# Mutation trials on a minibinder against CsiR

The target was the HTH-type transcriptional repressor CsiR from Staphylococcaceae.

Target sequence: MIDKSTNSLYHQMRDDILNGVFKEQEKLTEAKLASQYNVSRTPIREVIRQLEFEYLIKDNYINIPDKEQIRNLFEMRKLIEAHSIKKAILLFQKSDIDEMKELIKIAREDNFEKTMIANQQFHEKIVSATKNPYLTSTYDQLNTVIYLFRKMVVEKERPMLLDEHEEIVKAIEDRDEILAVQLLMEHLDKDLEFGLYYLG

Starting binder sequence: GAARRRLERALDDALIDIMKRLTETEGEEDGELIREARALVRASRRAAPRSARARNVLRAAEPLLREIEARWRRRQ

Here is the predicted structure of the unmutated complex.
Amino acid sequence: MIDKSTNSLYHQMRDDILNGVFKEQEKLTEAKLASQYNVSRTPIREVIRQLEFEYLIKDNYINIPDKEQIRNLFEMRKLIEAHSIKKAILLFQKSDIDEMKELIKIAREDNFEKTMIANQQFHEKIVSATKNPYLTSTYDQLNTVIYLFRKMVVEKERPMLLDEHEEIVKAIEDRDEILAVQLLMEHLDKDLEFGLYYLG
Amino acid sequence: GAARRRLERALDDALIDIMKRLTETEGEEDGELIREARALVRASRRAAPRSARARNVLRAAEPLLREIEARWRRRQ
Repeated sequence: MIDKSTNSLYHQMRDDILNGVFKEQEKLTEAKLASQYNVSRTPIREVIRQLEFEYLIKDNYINIPDKEQIRNLFEMRKLIEAHSIKKAILLFQKSDIDEMKELIKIAREDNFEKTMIANQQFHEKIVSATKNPYLTSTYDQLNTVIYLFRKMVVEKERPMLLDEHEEIVKAIEDRDEILAVQLLMEHLDKDLEFGLYYLG
Repeated sequence: GAARRRLERALDDALIDIMKRLTETEGEEDGELIREARALVRASRRAAPRSARARNVLRAAEPLLREIEARWRRRQ
């Protein structure tokens, strides 16, 4: 694990990546980043290595996944979310359902970044039903890569995405496990195809 | 209503199918799917009331279909 001061730099650089501070074609060299964050090159090197392990940087550039990587990420996403929604069927209370409905309401606002965040939080809420920190930490890493991909490459909302979220919430509310899993898997398959299209 | 929702779902399914085919393969059959999606847009617009939800689906779908059609034409 990196030390506390380097950990603070890591979170700052990660947030800057996710907030679009760095352009896709911008080379992220140690010298440039050390100057930008006013630190020596050693902690920058350590943070770059950590971000590379998390697939956010590749070869000194922001990592834009290729088609194979996106397919692999969605395979993991489907595995985790299928398991998680079965837990949600058993464990979610009215307040959990209301939270999911509120996320859909937020996502319908005319603000693409709010929509993207709310949509990610919708799926994160489902995964939280597992109450398993190994699952949620693994999911957060892959979800962060997918979020960056959507922000930098896709930049569009799929027309029926939120209507599909509403159907999934209804299935959870009805405790219909078979339908909830089916709807979620179909939803993720459509999101995958939508993303693959924009990779060309 | 239920009829409008069915049209919107058919449109979304058609757009996804076209995008999938353009990602992997293409042919003259894609032209017919694009014409079908355009017809679904027109039918959805005629059936859509002034609700914000119905307008949001069409607002996202129409520019997407134009983009898909432009990409398909460039490959012809």

Every structure and every effect on binding described here was predicted by computation, and none was measured.

## Trial 1: R5Y, A60L, E67D

In the starting binder, the first parent, Arg5 on helix 1 had no stable target contact. On helix 3, Ala60 rested on target Pro159, while Glu67 formed a salt bridge with target Lys156 and a hydrogen bond with target Tyr198. The three mutations gave a predicted loss and were dropped. The variant could not be placed reliably on the target, so no contacts explained the result.

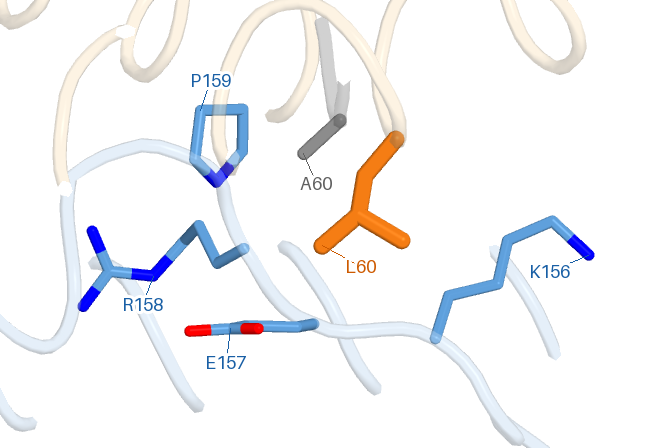
A60L overlaid on the parent's pose, with the old side chain in gray, the new one in orange and target Lys156, Glu157, Arg158 and Pro159 in blue. Throughout, dashed lines are the polar contacts of just the one model drawn; the text counts only contacts that most of the models share.

## Trial 2: R5Y

Binder Arg5, which lacked a steady partner, was changed to tyrosine on its own. The calculation disfavored the mutation, and the parent was kept. No dependable binding mode emerged, leaving the cost of trading this charge for an aromatic ring unexplained.

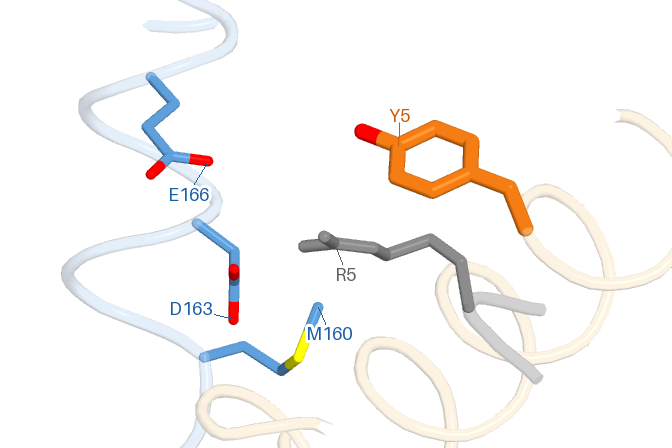
R5Y overlaid on the parent's pose, near target Met160, Asp163 and Glu166.

## Trial 3: L22F

Leu22, on binder helix 1, lay against target Tyr197. The predicted effect of replacing it with phenylalanine was negative, so the parent stayed. An aromatic ring can pair well with tyrosine, but this variant's position was too uncertain to show whether it did.

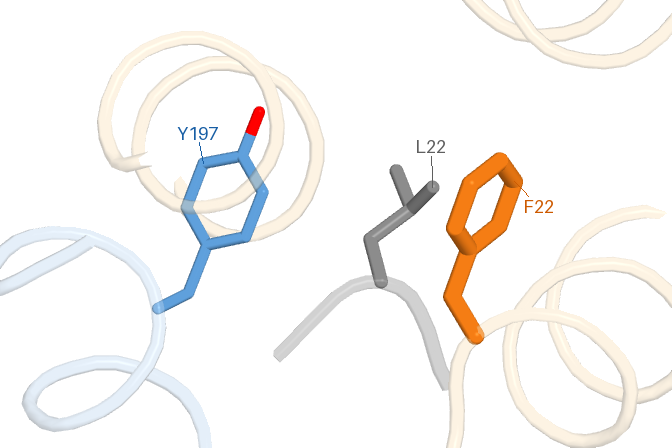
L22F overlaid on the parent's pose, beside target Tyr197.

## Trial 4: R5Y, E67D, R75S

Binder Arg5 and Arg75, the latter at the end of helix 3, had no lasting target contacts, whereas Glu67 engaged target Lys156 and Tyr198. The combination was computed to be roughly neutral and was not adopted.

None of the new side chains held a steady contact. The binder shifted, bringing its Ile16 against target Leu90 and Arg175 and its Asn56 against target Asp176. These contacts may have offset those lost at position 67.

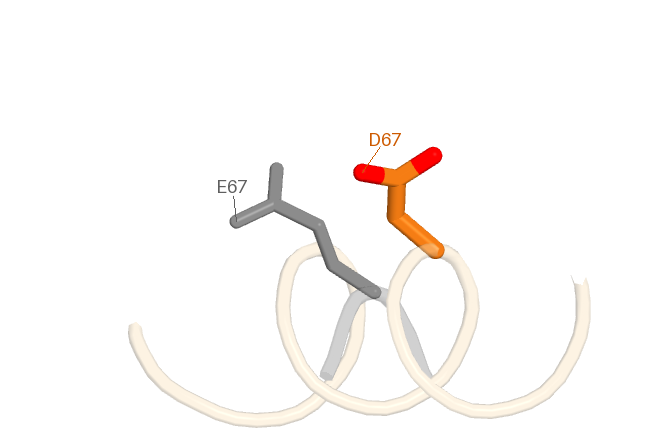
E67D with the parent overlaid on the new pose and no target residue close enough to draw.

## Trial 5: R5Y, L22F, E67D

In the parent, Arg5 had no steady partner, Leu22 touched target Tyr197, and Glu67 reached target Lys156 and Tyr198. The modelled interface improved greatly, and this variant became the parent.

Binder Tyr5 grazed target Met160, Phe22 lay against target Tyr197, and the shorter Asp67 kept only the salt bridge to target Lys156. Elsewhere, binder Asp12 gained a hydrogen bond to the backbone of target Met160, while binder Val57 and Leu64 added contacts with target Pro159 and Lys156, respectively. Because R5Y and L22F had each been disfavored alone, the benefit seemed to depend on the combination, perhaps through closer seating on the target's Lys156–Met160 loop.

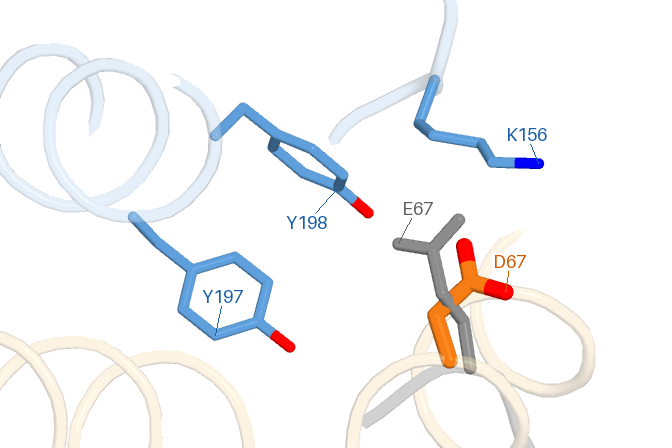
E67D with target Lys156, Tyr197 and Tyr198.

## Trial 6: V57N, L64V, I68Y

All three sites lay on binder helix 3. Val57 touched target Pro159 and Met160, Leu64 sat among target Lys156, Pro159, Phe194 and Tyr198, and Ile68 brushed target Tyr197. A large predicted loss left the parent in place.

The calculation found no trustworthy arrangement for the complex. A polar asparagine and a shorter valine may have eroded the nonpolar face, or the tyrosine may have crowded it, but their effects could not be separated.

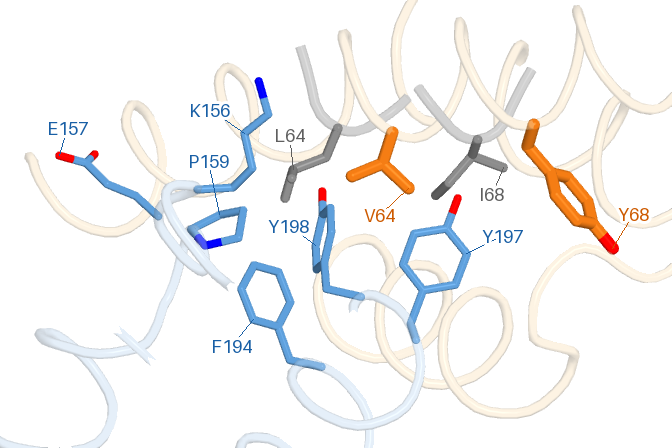
L64V and I68Y overlaid on the parent's pose, with target Lys156, Pro159, Phe194, Tyr197 and Tyr198.

## Trial 7: D12S

Asp12, on binder helix 1, touched target Met160 and hydrogen-bonded to its backbone. It also formed a salt bridge with target Lys190, but sat near the like charge of target Glu164. Serine was favored by the calculation and carried forward.

Ser12 stayed against target Met160 and hydrogen-bonded to the backbone of target Pro159. A small, neutral hydroxyl probably preserved a hold on the loop while relieving repulsion. Binder Ala60 also gained contact with target Glu157, although some interactions disappeared, including the salt bridge from binder Asp67 to target Lys156.

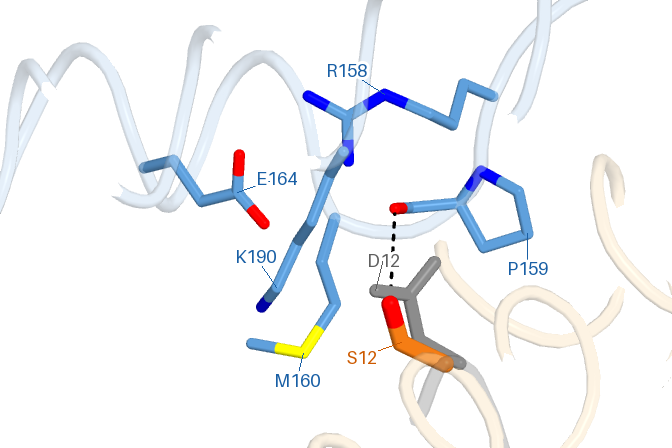
D12S among target Arg158, Pro159, Met160, Glu164 and Lys190.

## Trial 8: E8N, S12D, R71V

Binder Glu8 and Ser12 both touched target Met160, and the serine bonded to the backbone of target Pro159. On helix 3, binder Arg71 lay along target Tyr197 and hydrogen-bonded to it. The set was computed to be strongly unfavorable and was discarded.

Asn8 still touched target Met160. Asp12 formed salt bridges with target Arg158 and Lys190, but lacked the backbone bond and returned a negative charge beside target Glu164. Val71 only skimmed target Tyr197. The reversal at position 12 probably contributed, given trial 7, and the lost arginine hydrogen bonds may have added to the cost.

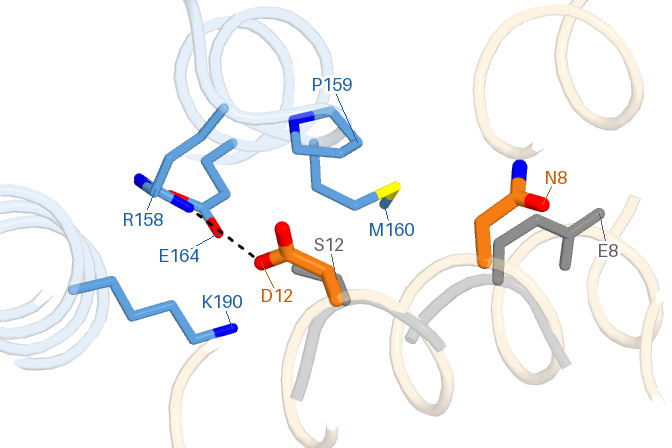
S12D and E8N with target Arg158, Pro159, Met160, Glu164 and Lys190.

## Trial 9: A60L

Ala60, on binder helix 3, presented its methyl group to target Glu157 and Pro159. Leucine produced a large predicted gain, making this variant the parent.

Leu60 spanned target Pro159 and Phe194, both of which binder Leu64 gave up. Binder Tyr5 gained contact with target Asp163 and a hydrogen bond to target Glu167. The longer nonpolar side chain likely filled the space between the target's loop and helix better than alanine. The same mutation had been part of the predicted loss in trial 1, suggesting that its value depended on the surrounding sequence.

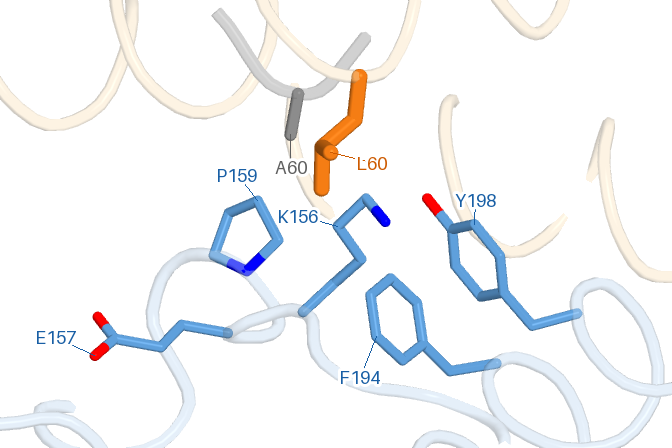
A60L with the parent overlaid on the new pose, near target Glu157, Pro159 and Phe194.

## Trial 10: S12F

Binder Ser12, which touched target Met160 and bonded to the backbone of target Pro159, was changed to phenylalanine. The modelled interface deteriorated sharply, and serine was retained.

The ring reached target Arg158, Pro159, Met160 and Lys190 but could not supply the hydrogen bond. Binder Glu8, Leu15 and Ile16 each lost a contact with the loop, suggesting that the added bulk displaced its neighbors.

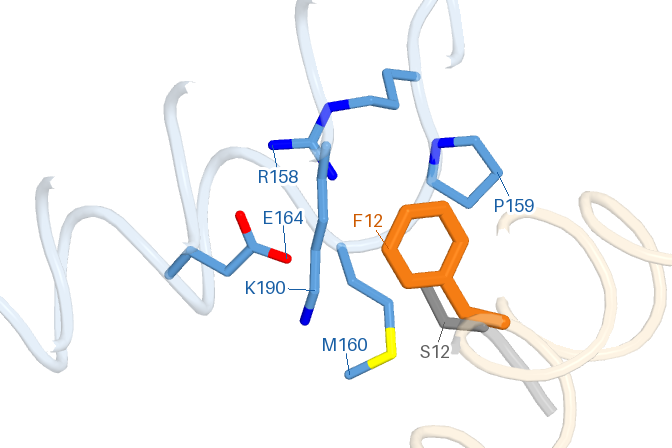
S12F among target Arg158, Pro159, Met160 and Lys190.

## Trial 11: L60K

Binder Leu60 lay across target Pro159 and Phe194 before its replacement by lysine. The predicted effect was strongly negative, and the parent stood.

Lys60 kept contact with target Pro159 and made a salt bridge with target Glu157, but left target Phe194. Binder Leu15, Asn56 and Val57 all lost touch with the proline. The new charge pair apparently could not repay the disruption of this largely nonpolar cluster, even with binder Leu64 moving back in.

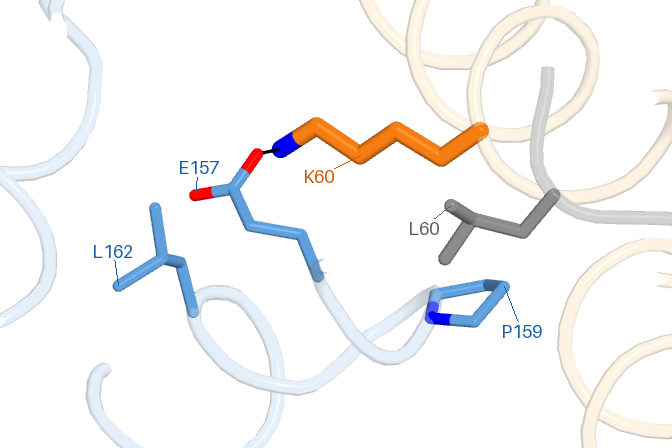
L60K with the parent overlaid on the new pose, near target Glu157, Pro159 and Leu162.

## Trial 12: R53E

Arg53, on binder helix 3, leaned on target Met160 and formed a salt bridge with target Asp163. The calculation heavily disfavored the charge reversal, which was not kept.

Glu53 found no stable partner, and contacts rearranged as far away as binder Met19, which lost target Tyr198. A shorter, negative side chain was probably a poor match for this acidic part of the target.

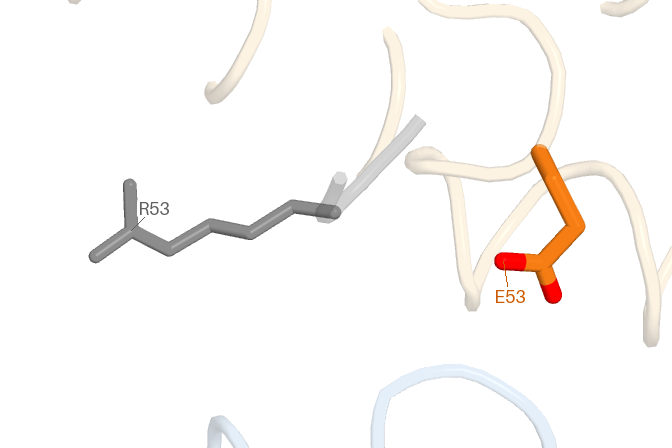
R53E with the parent overlaid on the new pose and no target residue near enough to show.

## Trial 13: Y5R, I16W, K20R

On binder helix 1, Tyr5 touched target Met160 and Asp163 and hydrogen-bonded to target Glu167. Ile16 nestled among target Arg158, Lys190 and Phe194, and Lys20 rested on target Glu193. Together the mutations brought a large predicted loss, so the parent was unchanged.

Arg5 exchanged the tyrosine's contacts for a salt bridge with target Asp163. Trp16 touched target Lys190 and Glu193 but not Arg158 or Phe194, while Arg20 kept the lysine's partner. Positions 5 and 16 seemed the likelier causes, although neither was isolated.

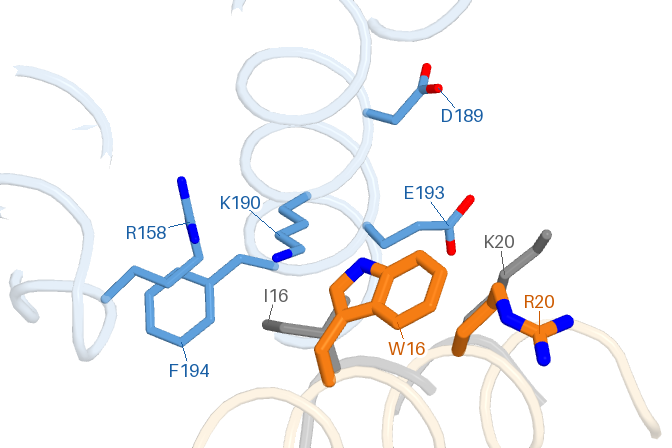
I16W and K20R with target Arg158, Lys190, Glu193 and Phe194.

## Trial 14: R9Y

Arg9, on binder helix 1, touched target Met160 and paired with target Glu167, but lay near the positive charge of target Lys190. Tyrosine left the prediction essentially unchanged, and arginine stayed.

Tyr9 contacted target Met160, Glu164 and Glu167, hydrogen-bonding to Glu167 and the Glu164 backbone. These interactions and the relief of repulsion may have balanced the lost salt bridge.

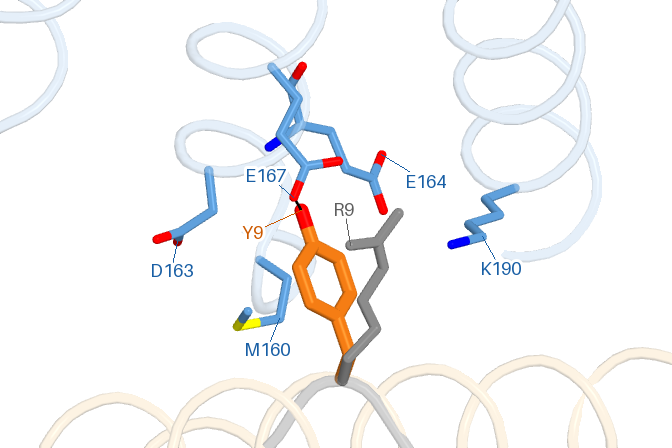
R9Y with target Met160, Glu164, Glu167 and Lys190.

## Trial 15: S12K

Lysine replaced binder Ser12, the residue resting on target Met160 and bonded to the backbone of target Pro159. The mutation was computed to be unfavorable and was set aside.

Lys12 touched both loop residues and formed a salt bridge with target Glu164, but lost the backbone bond and sat against the like charge of target Lys190. With opposite charges flanking this site, a side chain of either sign probably met repulsion as well as attraction.

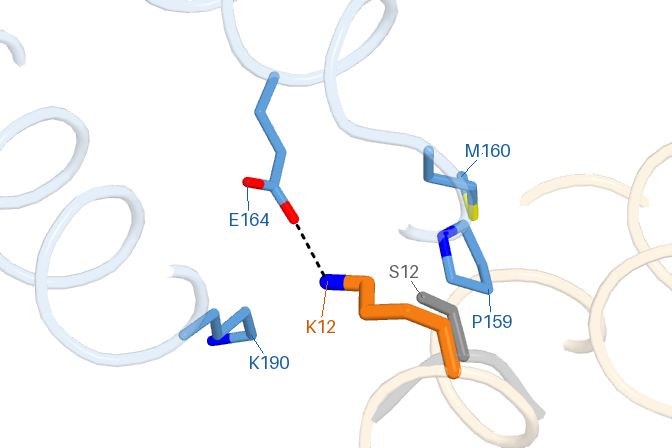
S12K among target Pro159, Met160, Glu164 and Lys190.

## The final design

The variant from trial 9 ranked highest. It carried R5Y, D12S, L22F, A60L and E67D, and showed a large predicted gain over the start, with a confidently modelled interface.

Final binder sequence: GAARYRLERALSDALIDIMKRFTETEGEEDGELIREARALVRASRRAAPRSARARNVLRLAEPLLRDIEARWRRRQ

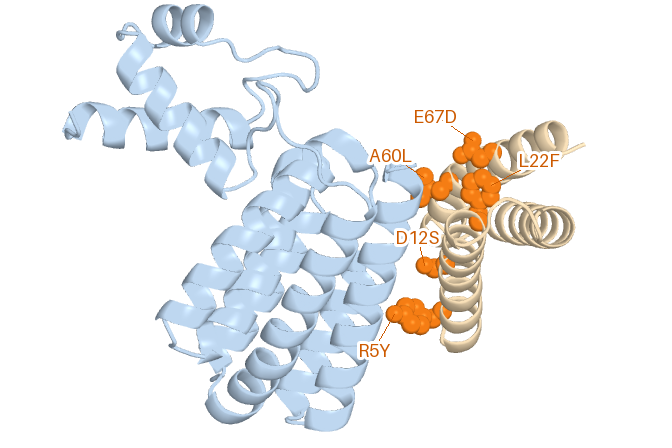
The whole final complex, with the target in pale blue, the binder in pale orange and side chains that differ from the start as orange spheres.

## What the predictions favored against CsiR

The predictions favored enclosing target Pro159 and Met160 with binder helices 1 and 3. Single mutations gave the clearest preferences: a small, neutral hydrogen-bond donor at binder position 12, leucine at 60 to span target Pro159 and Phe194, and arginine over glutamate at 53, beside target Asp163.

Nonpolar binder residues extended this core, with Leu15 and Val57 on target Pro159, Ile16 and Met19 on target Phe194, and Phe22 and Leu64 on target Tyr197. Binder Asp13 paired with target Lys190, and position 9 accepted either arginine or tyrosine facing target Glu167. Binder Tyr5, Phe22 and Asp67 were favored as a set, with no individual benefit established.

The calculations argued against bulk or charge at position 12, lysine at 60 and an acid at 53. Added salt bridges did not rescue variants that gave up the backbone hydrogen bond or the nonpolar packing around target Pro159.